Client: Which surface of the target does this nanobody cover?

Consultant: A patch of strands and neighboring loops on a PPC domain-containing protein from Caulobacteraceae. All structures and outcomes here are computed predictions, unchecked by experiment.

Client: The target sequence is: MSAPLIQARRVRHPGASRFGRVLTAVGEHSRQALGFIQPGETIQGGVERLFLEMGATAGGFRLIGGRLAQAYYHVAGPRSDSARAVEYGAAIVIDGEALVVAASGSFGPSVDGKPLLHLHGALADAQGQGHGGHLNVERCIAGVGGVHVHLMAGSGFRQAADPETRFSTFFPVSELNDAPYEPH

The starting nanobody is: QVQLVESGGGLVQPGGSLRLSCAASGFTFSDHAMNWVRQPPGKGLEWVSAISGRFGSTYYADSVEGRFTIIRDNDKKMVYLQMTSLKTEDTAVYYCARVPKGRAFVIGYPPEPEGQGTQVTVSS

The two are predicted to dock like this:
């Protein structure tokens, strides 16, 4: 490790809290798959293809092994004088092999109804240095040997504007109660 | 041994165009991401653009996106910066810089230049 981490950072979201921040919904029809992202595919393209093959529009997924040939990620940090409590910091590019240590994400409709992936994870580069943060799924490219993925398809998430955080975030959606927390 | 030689700078009017070149030698060029950085008068280094070695992925500072294009030619061991719609704020010494093989680099963080740079002056 080249430098110590900052001991602590405090983050407060700017919006009013209207409900509890822990929201849950129970999905009633889920399916699981093990899938494979081919060398040269973006993580976004591979994951979207795998969910399409499952016939799913929403779900969760984990990268459970393999290598990236290129990685691109951000680390969020606190903001002052802004509409948001956090912002993404500088993008970091690994222009070379990175081992997938652990990564997990969600897939579902965005605010405009188009598919959206979020992915966070940890990688190790060729020098063994650890990296981690919000992975840009469009700019992470599967490497030699590809990337193995565990997928859980369901209807439990959609993106919506979140007045407390002032980001568009994924919210749980229950088939039994599909709109109790939708901001408008 | 490792050398980066910038050229192509000059005086240009606002709205004009200019193409900078960076000739590389002394290392396996295709293995390295390459950057353009600039130093405006009386200021520190600013990151301008980067191009990856493996896939040729390009990245730009917000202030230049849509106006500048980074290009690499691995056969000639050259990286270029095609600049259009130049503004007086683009006045600076421009440097290319390499990222060591296999290293991560930070978008927006200027790596240390290795050459003498080339002066771009945008003035009426």
């Amino acid at each position: 490790m080249s430098a110590p981490l900052i001991q602590a950072r405090r983050v407060r979201h700017p919006g009013a809290s209207r409900f509890g921040r822990v929201l849950t919904a129970v999905g009633e029809h889920s399916r699981q798959a093990l899938g494979f992202i081919q060398p040269g595919e973006t993580i976004q393209g591979g994951v979207e293809r795998l969910f399409l093959e499952m016939g799913a529009t929403a779900g969760g997924f984990r990268l459970i092994g393999g290598r990236l040939a290129q990685a691109y990620y951000h680390v969020a940090g606190p903001r002052s004088d802004s509409a948001r409590a956090v912002e993404y910091g500088a993008a970091i590019v690994i222009d070379g092999e990175a081992l997938v240590v652990a990564a997990s994400g969600s897939f579902g409709p965005s605010v405009d109804g188009k598919p959206l992936l979020h992915l966070h994870g940890a990688l190790a580069d060729a020098q063994g240095q650890g990296h981690g943060g919000h992975l840009n799924v469009e700019r992470c490219i599967a490497g030699v040997g590809g990337v193995h993925v565990h997928l859980m398809a369901g209807s439990g998430f959609r993106q919506a504007a979140d007045p407390e955080t002032r980001f568009s975030t994924f919210f749980p959606v229950s088939e039994l109660n599909d709109a109790p927390y939708e901001p408008h | 041994q490792v050398q980066l030689v910038e050229s192509g700078g000059g005086l240009v009017q606002p709205g004009g165009s200019l193409r900078l070149s960076c000739a590389a030698s002394g290392f396996t060029f295709s293995d390295h991401a390459m950057n353009w950085v600039r130093q405006p008068p009386g200021k520190g280094l600013e990151w301008v653009s980067a191009i990856s070695g493996r896939f040729g992925s390009t990245y730009y500072a917000d202030s230049v996106e849509g106006r500048f294009t980074i290009i690499r030619d691995n056969d000639k061991k050259m990286v270029y910066l095609q600049m259009t719609s130049l503004k007086t704020e683009d006045t600076a010494v421009y440097y290319c810089a390499r990222v060591p093989k296999g290293r991560a680099f930070v978008i927006g963080y200027p790596p240390e230049p290795e050459g003498q740079g080339t002066q771009v002056t945008v003035s009426s």

Consultant: Numbering is sequential along each chain, not by an antibody scheme, and every mutation is in the binder.

Client: Is binding better after p.Ile107Val, or not?

Consultant: Not better; it's predicted to be about unchanged. Valine keeps the backbone hydrogen bond and packing with target Ala91 but loses contact with target Val93, which seems dispensable here. The start remains the running best.

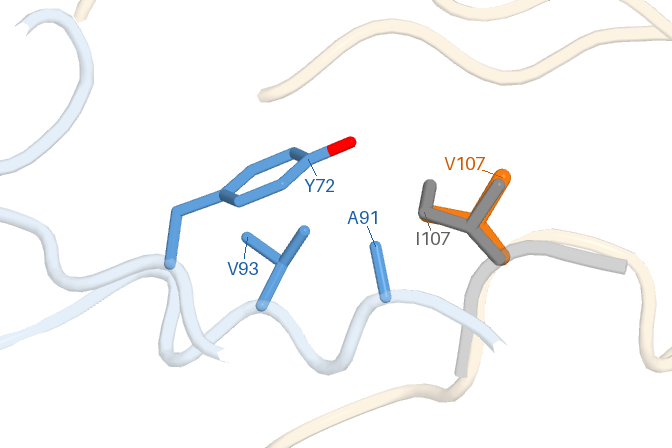
Mutation p.Ile107Val, with the old side chain gray, the new one orange, and target Tyr72, Ala91 and Val93 blue. The close-ups each come from a single predicted structure, whose polar contacts are dashed; the discussion ignores those that don't recur across predictions.

Client: Is this binder improved by p.Ala33Lys?

Consultant: It appears not; predicted binding worsens greatly. Alanine just grazes target Asp95, and with lysine the complex has no reliable arrangement. Despite its complementary charge, the long side chain may lack room.

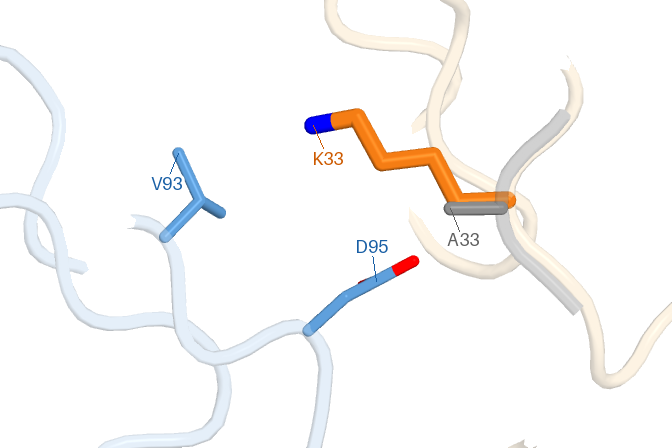
Mutation p.Ala33Lys with target Val93 and Asp95.

Client: I need a binder at least as good as the running best. Does p.Phe105Val clear that bar?

Consultant: No, it's predicted to fall far short. Phenylalanine rests against target Val93, and their backbones hydrogen-bond. The valine design cannot be placed confidently, so the ring may help support this binder loop.

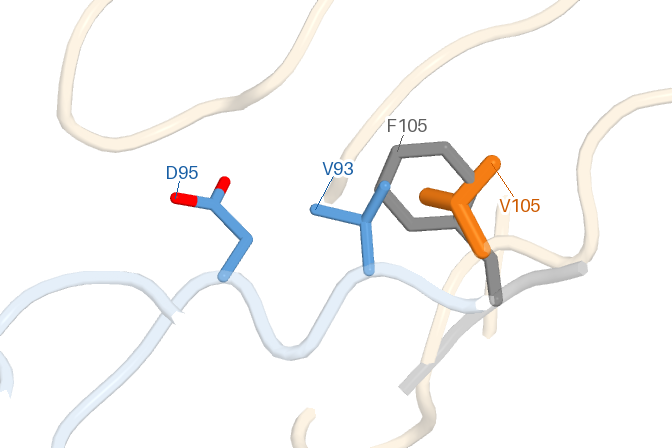
Mutation p.Phe105Val with target Val93 and Asp95.

Client: Tell me whether the p.Val106Leu design gains or loses affinity.

Consultant: It loses a great deal of predicted affinity. Leucine keeps valine's contact with target Ile92 and adds target Ala90, while binder Ser52 gains a hydrogen bond to target Gln70. These contacts don't explain the loss.

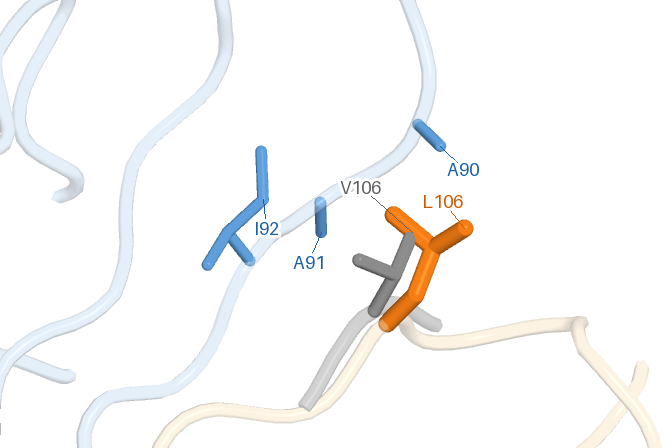
Mutation p.Val106Leu with target Ala90, Ala91 and Ile92.

Client: Is binding better after p.Arg54Ile, or not?

Consultant: No, it's predicted to be worse. Arginine lies against target Asp95 and Gly96, with a backbone hydrogen bond to the aspartate. Isoleucine loses that bond and only skims the area; a hydrophobic residue probably suits this acidic spot less.

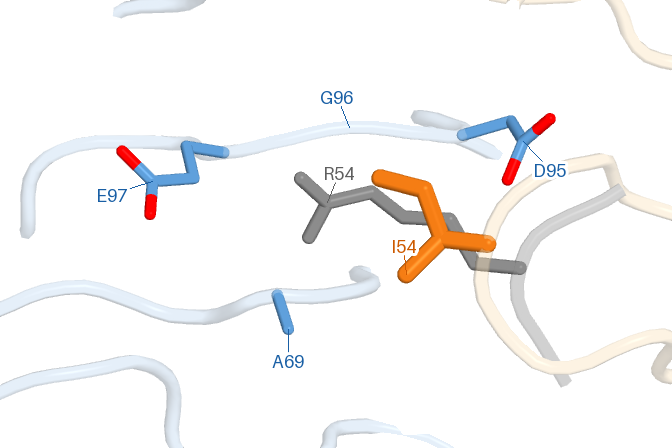
Mutation p.Arg54Ile with target Ala69, Asp95, Gly96 and Glu97.

Client: Is the binder improved by p.Ser57Leu together with p.Val106Ile?

Consultant: It appears not; modelled binding worsens sharply. Position 57 loses its hydrogen bond to target Gln70, binder Phe55 loses contact with that glutamine, and position 106 loosens against target Ile92. Neither mutation can be blamed alone.

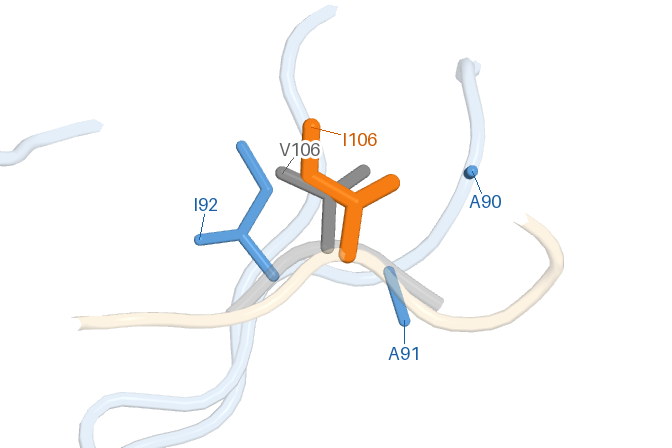
Mutation p.Val106Ile with target Ala90, Ala91 and Ile92.

Client: Does p.Gly53Ser at least match the running best?

Consultant: Yes, it's predicted to surpass it, and becomes the new running best. Serine keeps glycine's backbone hydrogen bond to target Asp95 and adds one through its hydroxyl, a natural partner for a carboxylate. Binder Ser52 also gains a hydrogen bond to target Gln70.

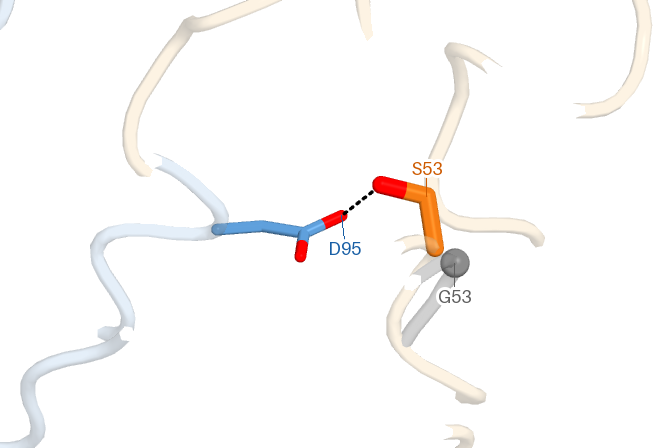
Mutation p.Gly53Ser with target Asp95.

Client: Does adding p.Tyr59Asp and p.Ile107Val gain or lose affinity?

Consultant: It gains predicted affinity, and both carry forward. Tyrosine leans on target Tyr72, Val93 and Arg139; aspartate instead hydrogen-bonds to Tyr72 and forms a salt bridge with Arg139. Valine again holds target Ala91 and releases Val93. Binder Ala33 gains a backbone hydrogen bond to target Asp95, and binder Ser57 meets target Tyr72. Since valine alone is neutral in the starting design, aspartate likely drives the gain.

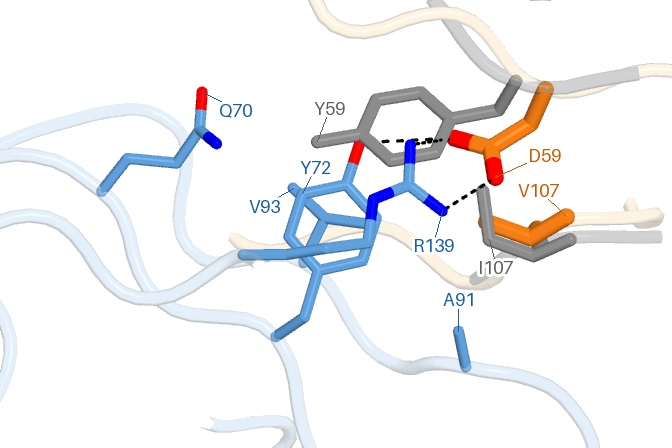
Mutations p.Tyr59Asp and p.Ile107Val with target Tyr72, Ala91, Val93 and Arg139.

Client: Is binding better after p.Ser52Thr, or not?

Consultant: Better, yes, as predicted, so this design becomes the running best. Threonine preserves the hydrogen bond to target Gln70 and adds packing against target Gln70, Tyr72 and Asp95. Its extra methyl group plausibly fills spare space.

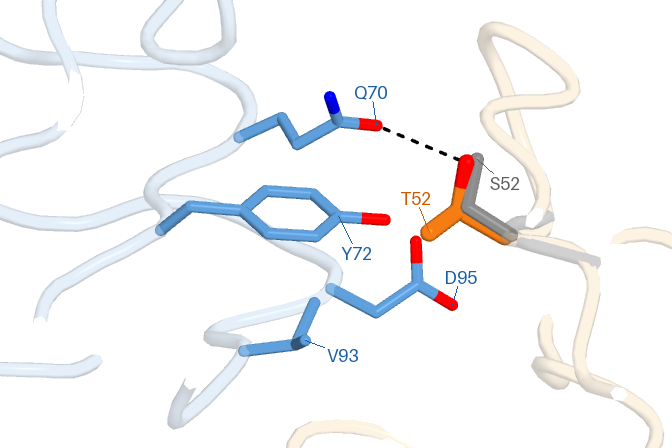
Mutation p.Ser52Thr with target Gln70, Tyr72 and Asp95.

Client: Is this binder improved by p.Ala104Met?

Consultant: It appears not; computed binding hardly changes, so alanine stays. Methionine extends the contact with target Ile94 to Ile92 and His131, and binder Asp59 settles against target Tyr72. More contact need not mean a better design.

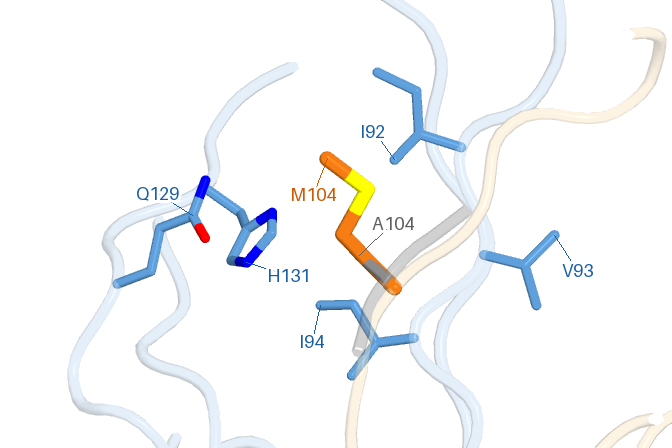
Mutation p.Ala104Met with target Ile92, Ile94 and His131.

Client: With the running best as the bar, does p.Asp59Tyr plus p.Val107Pro clear it?

Consultant: No, the prediction falls far short. Tyrosine trades the bonds to target Tyr72 and Arg139 for packing. Proline touches target Val93 but, lacking an amide hydrogen, loses the backbone bond to target Ala91. Binder Thr52 and Ser57 also lose their packing against target Tyr72. Both mutations may contribute.

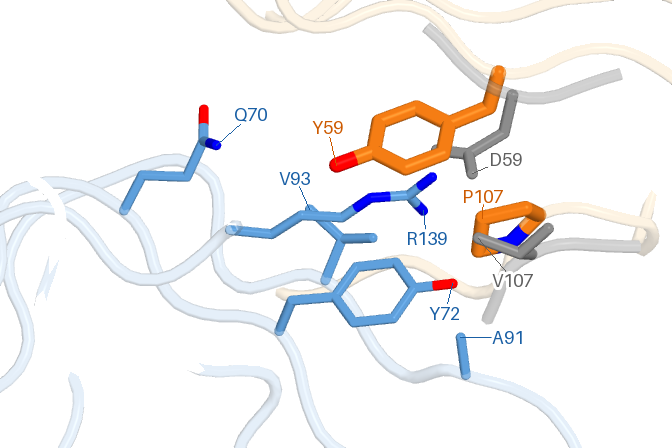
Mutations p.Asp59Tyr and p.Val107Pro with target Tyr72, Ala91, Val93 and Arg139.

Client: Tell me whether p.Val106Leu gains or loses affinity in the current running best.

Consultant: Neither; predicted affinity is about unchanged, and valine stays. Valine now only brushes target Ala90, Ala91 and Ile92, whereas leucine sits against Ala90. The same mutation fares very poorly in the starting design, so its effect seems to depend on the rest of the binder.

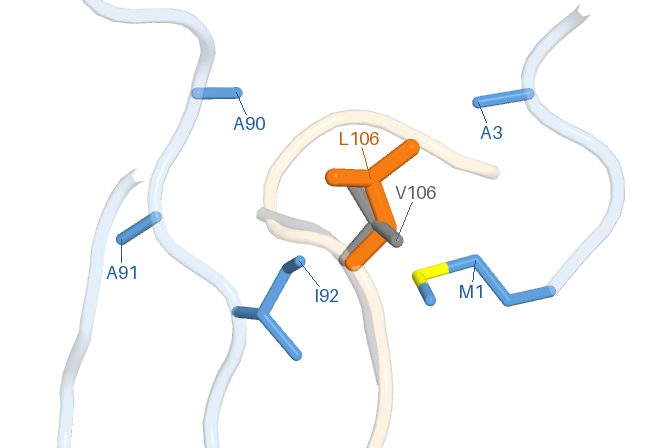
Mutation p.Val106Leu with target Ala90, Ala91 and Ile92.

Client: Is binding better after p.Val107Ile, or not?

Consultant: Not better; modelled binding is similar, so valine remains. Isoleucine keeps the backbone bond to target Ala91 and regains target Val93, while binder Asp59 adds packing against target Tyr72. This tie supports crediting aspartate for the earlier paired gain.

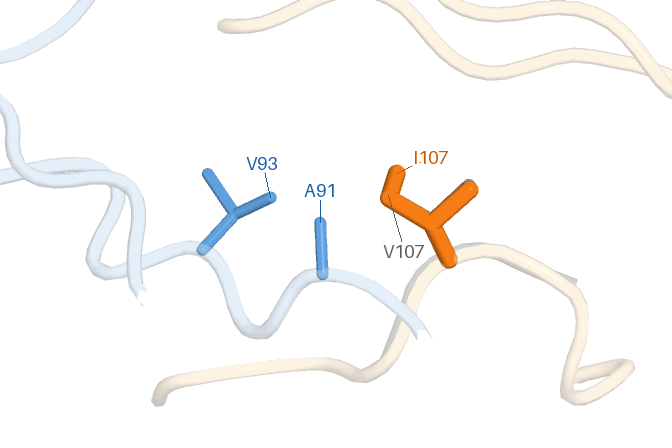
Mutation p.Val107Ile with target Ala91 and Val93.

Client: Is the binder improved by p.Ser57Thr?

Consultant: It appears not; the prediction barely moves, and serine stays. Both residues hydrogen-bond to target Gln70 and touch target Tyr72. Threonine also reaches target Arg139, without evident benefit.

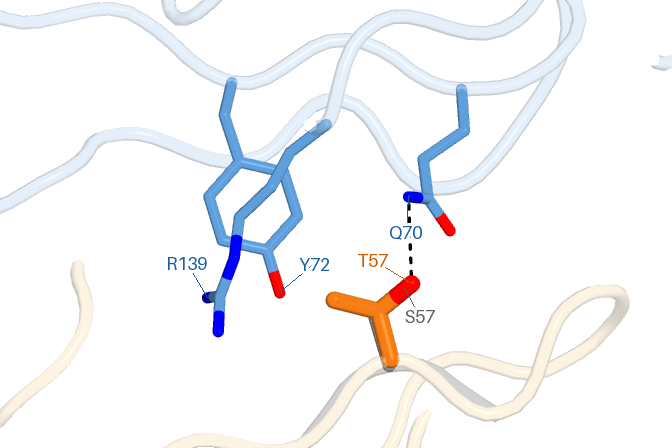
Mutation p.Ser57Thr with target Gln70, Tyr72 and Arg139.

Client: Is the p.Ala104Ile design at least as good as the running best?

Consultant: Yes, it's predicted to match it, without replacing it. Isoleucine keeps the contact with target Ile94 and adds target His131. As with methionine, hydrophobic bulk seems tolerated but unnecessary.

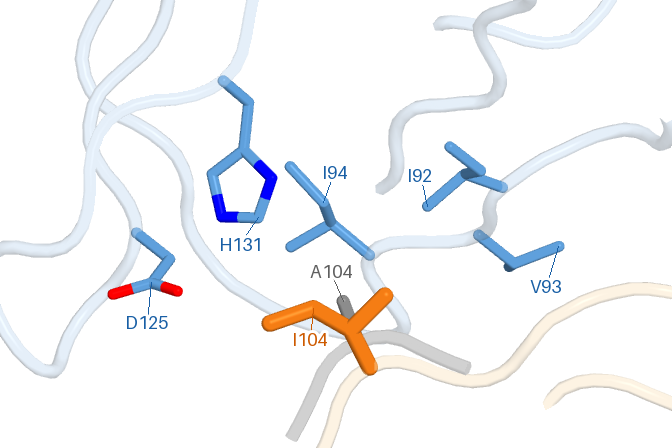
Mutation p.Ala104Ile with target Ile92, Ile94 and His131.

Client: Does p.Thr52Asn gain or lose affinity?

Consultant: Neither; expected affinity is about the same, so threonine stays. Asparagine keeps the hydrogen bond to target Gln70 and adds one to target Tyr72, but stops packing against both. Binder Ser57 also loses contact with that tyrosine. The new bond may offset the lost packing.

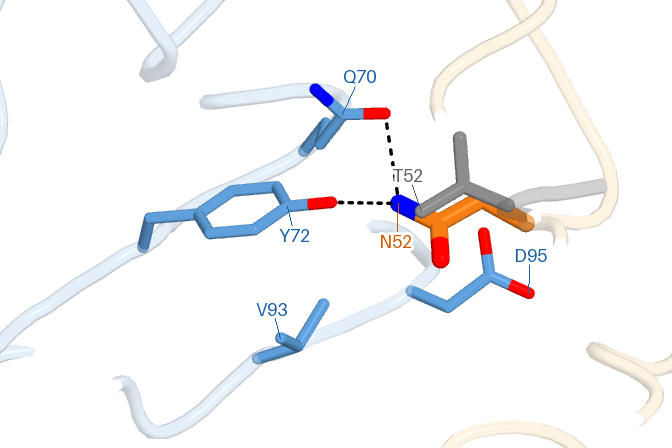
Mutation p.Thr52Asn with target Gln70, Tyr72 and Asp95.

Client: Which design is best overall?

Consultant: The one carrying p.Ser52Thr, p.Gly53Ser, p.Tyr59Asp and p.Ile107Val. It has a confidently modelled interface and is predicted to bind far better than the start.

Its sequence is: QVQLVESGGGLVQPGGSLRLSCAASGFTFSDHAMNWVRQPPGKGLEWVSAITSRFGSTDYADSVEGRFTIIRDNDKKMVYLQMTSLKTEDTAVYYCARVPKGRAFVVGYPPEPEGQGTQVTVSS

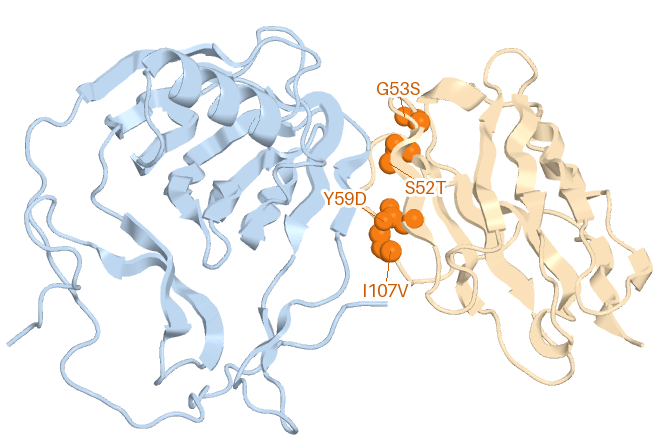
The final complex, with the target pale blue, the binder pale orange, and side chains that differ from the start as orange spheres.

Client: What does this target want from a binder?

Consultant: The predictions favor compact polar side chains facing its polar patch: serine at binder position 53 for target Asp95, threonine or asparagine at 52 and serine or threonine at 57 for target Gln70 and Tyr72, and aspartate at 59 for target Tyr72 and Arg139. Binder Phe55, never varied, covers target Ala69, Gln70 and Ile141.

They also favor backbone pairing of binder Phe105 with target Val93, and of valine or isoleucine at binder 107 with target Ala91. Extra bulk at binder 104 brings no predicted gain, and valine is the safest choice at 106.

They argue against binder Lys33, Ile54 and Val105, and against combining Leu57 with Ile106 or Tyr59 with Pro107.